# Designing a minibinder for an OmpH family protein

The target is an OmpH family outer membrane protein from Bacteroidota.

Target sequence: MKKLIVLIALSIPFHLAAQTQKIGHADWVYIFSKMPEMKEIQSVLKTHEAQLTGQLETKKRDWDTKYKAFQSLPSTTPETIKKDKQDELAFLEENMRKFHVEAQQYLQKKESELMAPVFDKVGKAIEAVAKENGFAYIINPQVTGGGDVLLFADEQYNISNLVLRKMGITPVLTQPE

Starting binder: SLRRFIYFFVNREPTDAEVERLREEARRRGREIFPDEPDVVANLISRFELRGGQYAVSIAVYPASLAGIFGN

Predicted structure:
């Protein structure tokens, strides 16, 4: 009976100590800075942006040319001709406004489409690293708008480089920007 | 590059007031990105719901001289 009571007493403290939870942290800005996808996405968006802005600039030049021609009409110009030229300028302005709105919507949709899988990839990698390394929580220390919530975070629990390796990104420097 | 994208991370879906504060911070950072420009514009692009209920907010910054091309 005394030996059994001692064995039970020795097991109780062990079970209580085994409930310690690990808390890690990951830096999304740092992770993004090392992902080659970010450079590719920036290049795609820049190319589409340049194409759309170039078309808008061409439309603006066409309008400016026609406006200057309208301003140069002789004072003897028939009113029906002036009206026709004014209507042409108004149609060009409306077409430019519509194109501008559609171009902005296109670029927004394109950025969302390209970035959504990047956020999902990083989120999945964080979850996998957390599970593989026994972390109960992963904190983002770079949360905006809340002030400094974390006054200290031990670097040994920074999983950012493990997340990069999980995604196939080695500790070799990727080209930033 | 005509525009730069800045990503902010927040713990919940931002309100319109919180988005406006992020736009102002993005504009301040945009002045550092485009130091030779007299003024910078910041526009909300997208909100992304992340795993675990956090959000990423995408804000584009560009020189004010390009506002007639991109926007407002």

All structures and outcomes here are model predictions, and none has been tested experimentally.

## Y7Q

Should I prioritize the binder mutation Y7Q? No, predicted binding falls sharply from the starting design. Tyr7, on the binder's first strand, lies against the target's Phe32, Met115 and Phe119 and hydrogen-bonds to Glu111. The mutant has no reliable docked position, which suggests that small, polar glutamine suits this hydrophobic patch poorly.

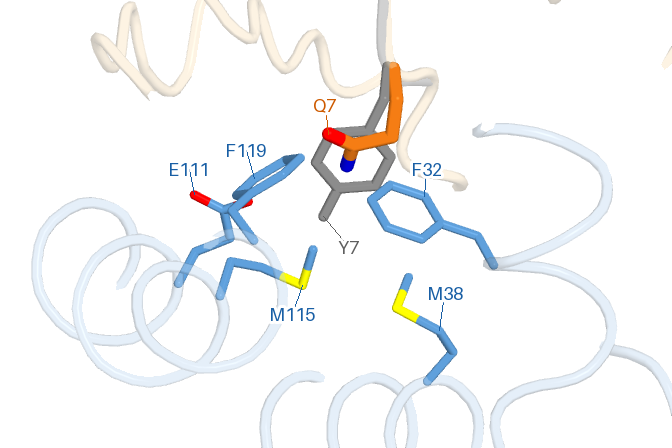
Y7Q overlaid on the earlier pose near Phe32, Met115 and Phe119, with the old side chain gray, the new one orange and target residues blue. In every panel, a dashed line is a polar contact in that particular model; the text goes by what most predictions agree on, which may be fewer bonds.

## F70Y

Is binding lost with F70Y? Yes, it is predicted to decline. In the binder's tail, Phe70 touches the target's Glu49 and Thr53, and its backbone hydrogen-bonds to Gln104. Tyrosine keeps only the Glu49 contact, so the added hydroxyl may make the ring harder to seat.

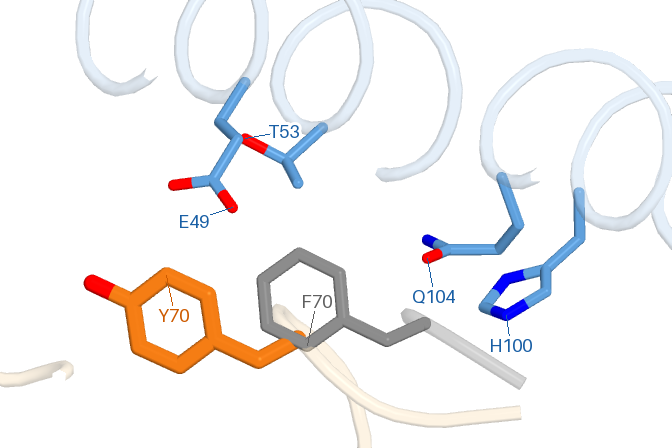
F70Y beside target residues Glu49, Thr53 and Gln104.

## F70N

I'm planning to introduce F70N. What happens to binding? Predicted binding increases, and this mutant becomes the current lead. Asn70 gives up the phenylalanine's contacts and forms no lasting ones, while the binder's Leu44 gains contact with the target's Gln104. A small polar residue may suit these polar neighbors, but the contacts do not explain the gain.

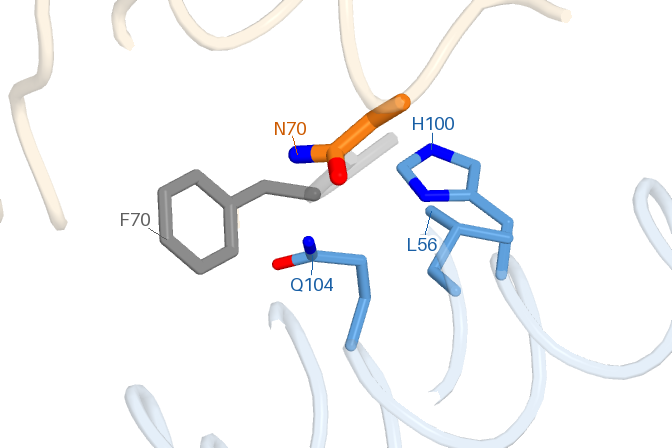
F70N near target residues Leu56, His100 and Gln104, with the old binder overlaid on the new pose.

## R3F

Does R3F deserve priority? No, modelled binding falls below the current lead's. The binder's loop residue Arg3 forms a salt bridge with the target's Glu49. Phenylalanine touches Lys46 and Glu49 and makes a backbone hydrogen bond to Gln42, but cannot pair charges. The binder's Leu50 also loses the target's Trp28, so the cost may not be purely local.

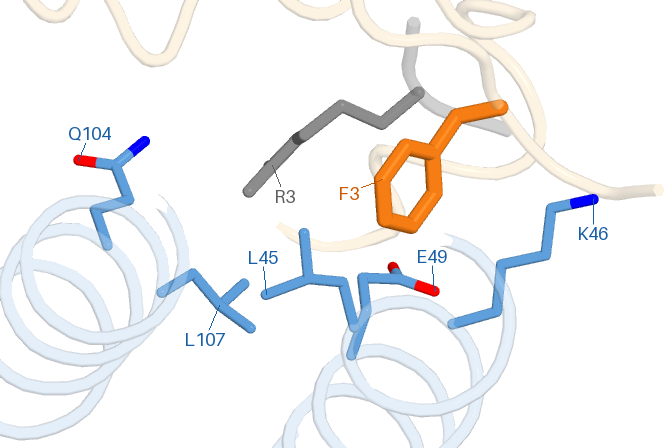
R3F beside target residues Leu45, Lys46 and Glu49.

## Y7M/F9S/L44N

Is binding lost with Y7M/F9S/L44N? Yes, the predicted decline is steep. Met7 trades the target's Glu111, Met115 and Phe119 for Val29 and Phe32. Ser9 keeps a backbone bond to the target's Thr144 and adds a hydrogen bond to Asn140, but gives up Trp28, Phe32 and Phe119. On the binder's second strand, Asn44 only grazes the target's Gln104. Reduced hydrophobic packing is a likely cause, though no single mutation can be blamed.

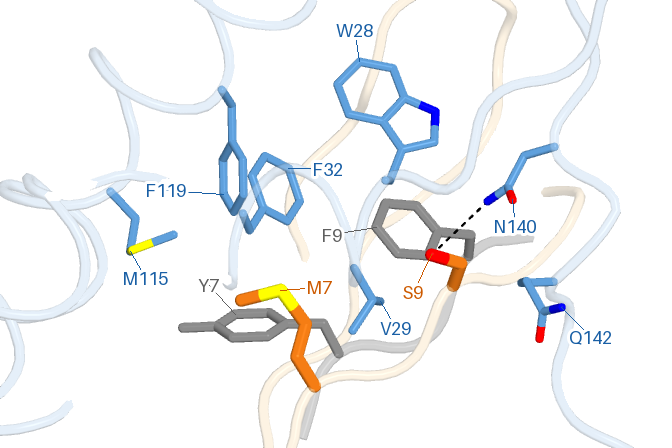
F9S and Y7M among target residues Trp28, Val29, Phe32, Phe119 and Asn140.

## Y7F/V10F/F48Y

Suppose I introduce Y7F/V10F/F48Y. How does binding respond? It is expected to increase, and all three mutations enter the current lead. The pose shifts, and Phe7, lacking tyrosine's hydrogen bond to the target's Glu111, adds Val29, Phe32 and Met38 to Met115 and Phe119. Phe10 rests on the target's Thr144, which valine only brushed. Tyr48 retains the target's Ser112, Met115, Ala116 and Phe119. Broader packing plausibly helps, but the credit belongs to the set.

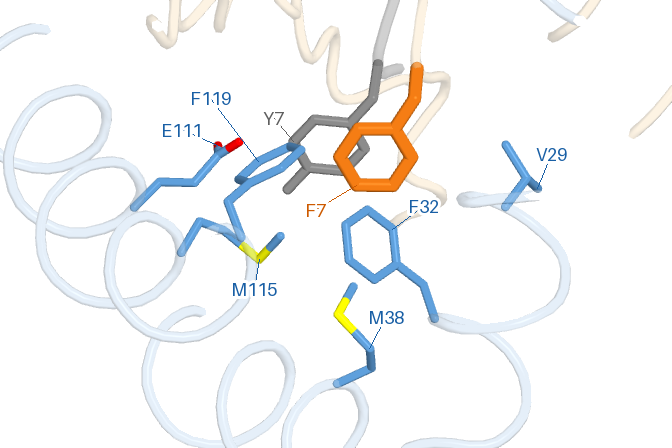
Y7F among target residues Val29, Phe32, Met38, Met115 and Phe119.

## R3F on the updated lead

Should I prioritize R3F now? There is no particular reason to: predicted binding is about unchanged, and the current lead keeps Arg3. Phe3 again gives up the salt bridge to the target's Glu49, this time lying against Gln42 and Leu45. New contacts from the binder's Leu2, Phe5 and Ser46 may compensate. The same mutation can thus fare differently in different backgrounds.

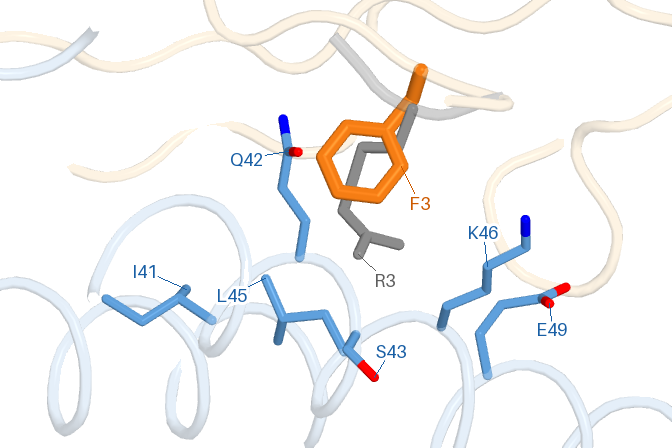
R3F beside target residues Gln42, Leu45 and Glu49.

## R3T/A56L/G71Q

Does R3T/A56L/G71Q cost binding? Yes, modelled binding drops greatly. Thr3 replaces the salt bridge to the target's Glu49 with hydrogen bonds, and Gln71 loses glycine's backbone bonds to His100 and Gln104. On the binder's third strand, Leu56 touches the target's Phe119 as alanine did, but the pose shifts and the binder's Phe7 and Phe9 lose that ring. Leucine may crowd them out, although its effect is not isolated.

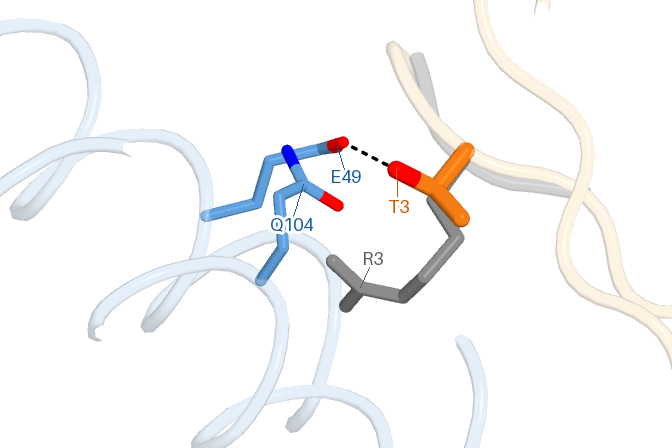
R3T near target residues Glu49 and Gln104, with the old binder overlaid on the new pose.

## F8L/L44T/N70K

I'm planning to make F8L/L44T/N70K. What happens to binding? It decreases greatly in the prediction. Leu8 sits more closely on the target's Thr144, but the shorter Thr44 loses Leu107. Lys70 gives up the hydrogen bond that Asn70 makes to the target's Glu49 in the current lead, and the binder's Ile69 loses Glu49, Leu52 and Thr53. These losses together probably outweigh the new contact.

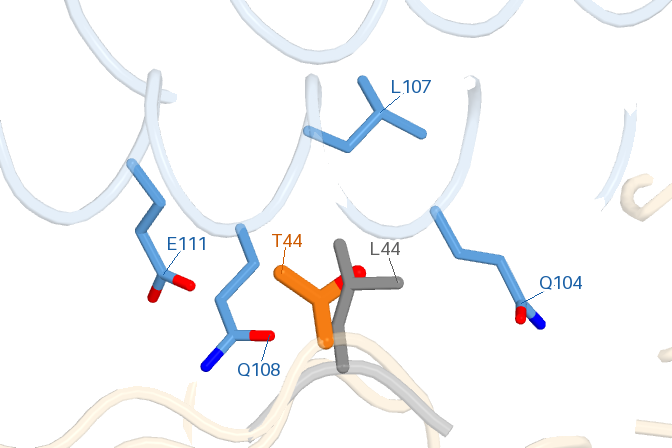
L44T beside target residues Gln104, Leu107 and Gln108.

## N43H

Should N43H be high on my list? No, predicted binding falls sharply. The binder's loop residue Asn43 only skims the target's Gln104, and histidine makes no stable contact. Next door, the binder's Leu44 loses the target's Leu107, and Ile45 loses its backbone bond to Gln108. The ring may unsettle the start of the second strand.

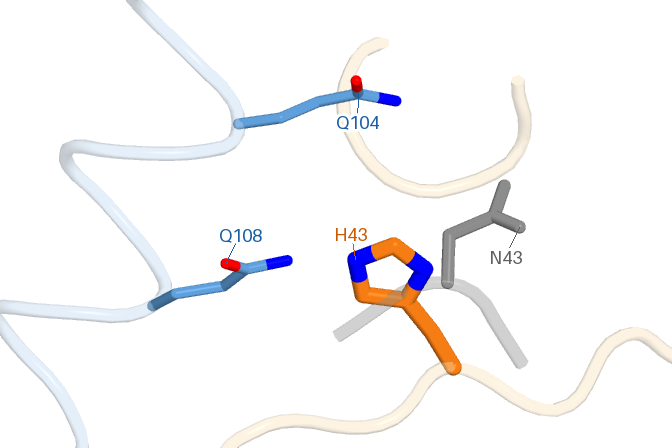
N43H near target residues Gln104 and Gln108.

## G68L

Is binding lost with G68L? Yes, a large loss is predicted. Leucine in the binder's tail rests on the target's Thr53, which glycine hardly reached, but the binder's Tyr62 and Ile69 lose interactions with the target's Glu49. The tail may need glycine's small size or backbone freedom here.

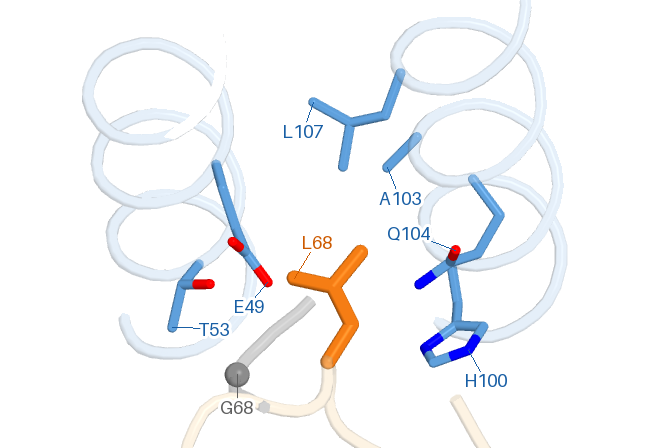
G68L near target residues Glu49, Thr53 and His100.

## L44Y

If I introduce L44Y, what happens to binding? Computed binding increases, making this the current lead. Leucine touches only the target's Leu107, whereas tyrosine spans Gln104, Leu107 and Gln108. A broad ring with a polar tip plausibly suits this partly polar helix face. Farther away, the binder's Phe10 and Asn11 gain packing and a backbone bond, respectively, with the target's Gly145.

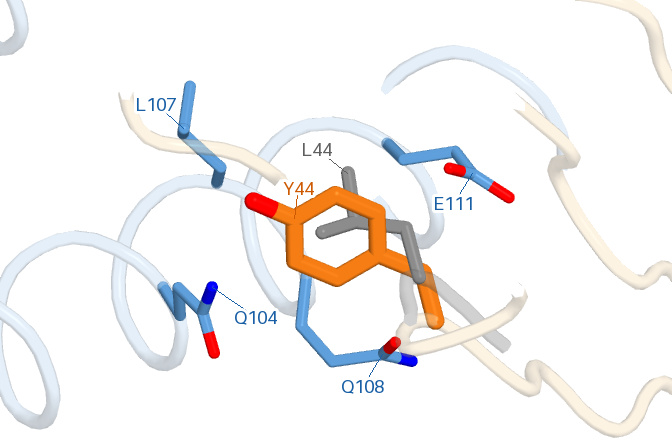
L44Y beside target residues Gln104, Leu107 and Gln108.

## F10Y/Y44L/N70F

Should I prioritize F10Y/Y44L/N70F? No, binding is predicted to fall steeply. Tyr10 loses the target's Gly145, and Leu44 loses Gln104. Phe70 touches the target's Glu49, Gln104 and Leu107 but lacks asparagine's backbone bond to Gln104. Two of these mutations undo earlier gains, which probably contributes, while F10Y's share is unknown.

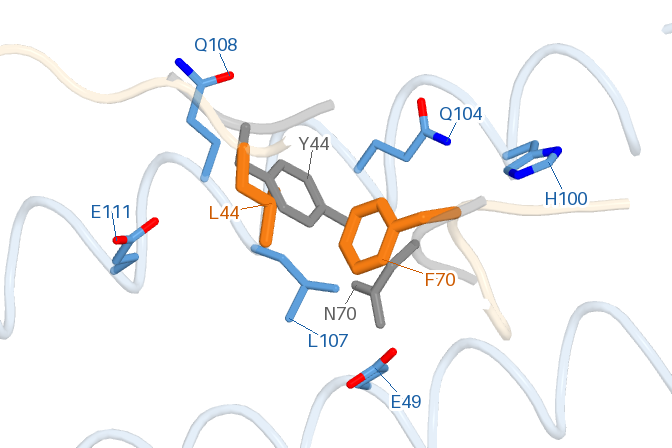
Y44L and N70F near target residues Glu49, Gln104, Leu107 and Gln108.

## S1R

Does binding suffer with S1R? Yes, the modelled decline is large. The binder's first residue, Ser1, lightly touches the target's Gln42, and arginine finds no steady partner. The pose shifts, and the binder's Arg3 leaves the target's Gln42 and Leu45 for contacts with Glu49 and Gln104. The long, charged side chain may disturb how this end settles.

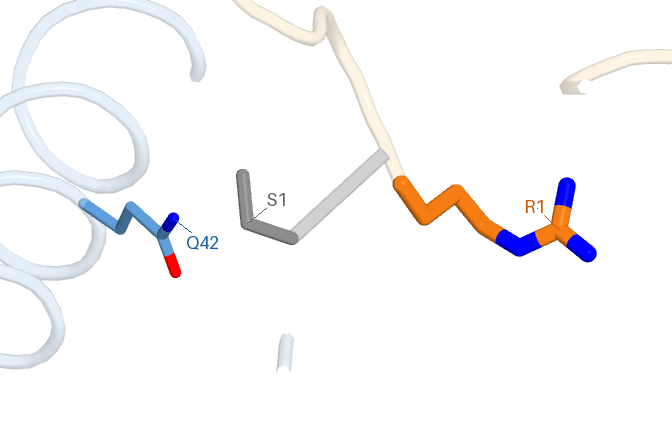
S1R near target residue Gln42.

## F8K/I45L/N70F

I'm considering F8K/I45L/N70F. What happens to binding? Predicted binding decreases drastically. In the current lead, Phe8 grazes the target's Thr144, Ile45 makes a backbone bond to Gln108, and Asn70 engages Glu49 and Gln104. The mutant cannot be placed reliably on the target, so contacts cannot show which mutation is responsible.

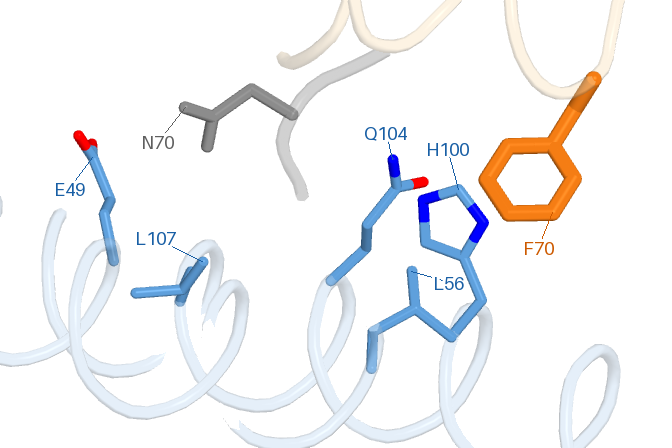
N70F overlaid on the earlier pose near target residues Glu49, His100 and Gln104.

## G71N

Is G71N worth prioritizing? No, expected binding falls. Asn71 keeps glycine's backbone bonds to the target's His100 and Gln104, while the binder's distant Arg3 loses Gln42. The local contacts offer no explanation, although the tail may favor glycine's flexibility.

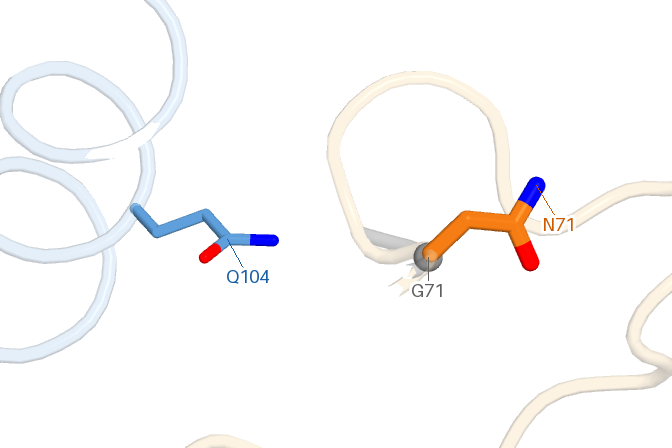
G71N beside target residue Gln104.

## F9P

Is binding lost with F9P? Yes, it is predicted to decline sharply. The binder's Phe9 lies against the target's Trp28, Phe119 and Val143. Proline still bonds to Thr144 through the backbone, but exchanges that packing for Asn140, and the pose shifts. As the Ser9 mutant hinted, backbone pairing seems insufficient without the aromatic ring.

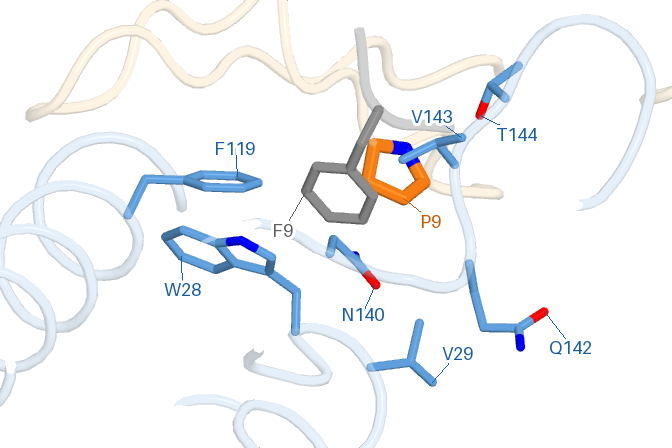
F9P among target residues Trp28, Phe119, Asn140, Val143 and Thr144.

## What the target wants from a binder

The best design carries Y7F/V10F/L44Y/F48Y/N70N's predecessor change F70N, giving it Phe7, Phe10, Tyr44, Tyr48 and Asn70. It is predicted to bind far better than the start, with a confidently modelled interface.

Final binder: SLRRFIFFFFNREPTDAEVERLREEARRRGREIFPDEPDVVANYISRYELRGGQYAVSIAVYPASLAGINGN

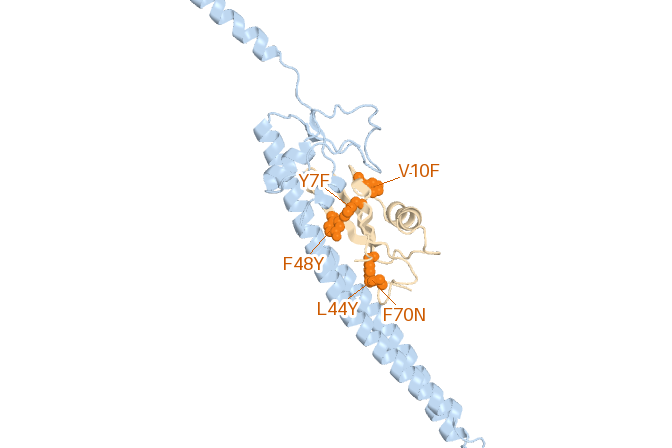
The final complex, with the target pale blue, the binder pale orange and side chains that differ from the start as orange spheres.

The predictions favor aromatic binder residues at 7 and 9 over the target's hydrophobic patch of Trp28, Val29, Phe32, Met115 and Phe119. The binder's Tyr48, Leu50 and small Ala56 complete the cover around the target's Phe119. Tyrosine is favored at binder position 44, across the target's Gln104, Leu107 and Gln108.

Around this core, the binder's Phe9, Phe10 and Asn11 meet the target loop at Thr144 and Gly145 through packing and backbone bonds. The binder's Arg51 pairs with the target's Asp120 and Glu127, though it is never varied. Arg3 pairs with the target's Glu49 and Glu111, but appears replaceable in one background. In the binder's tail, the models favor asparagine over rings at 70 and glycine at 68 and 71, around an Ile69 that nestles between target helices.

The predictions argue against small or polar replacements at binder positions 7 and 9, and against bulkier residues at 1, 43 and 68, where even a position that hardly touches the target can disturb contacts elsewhere.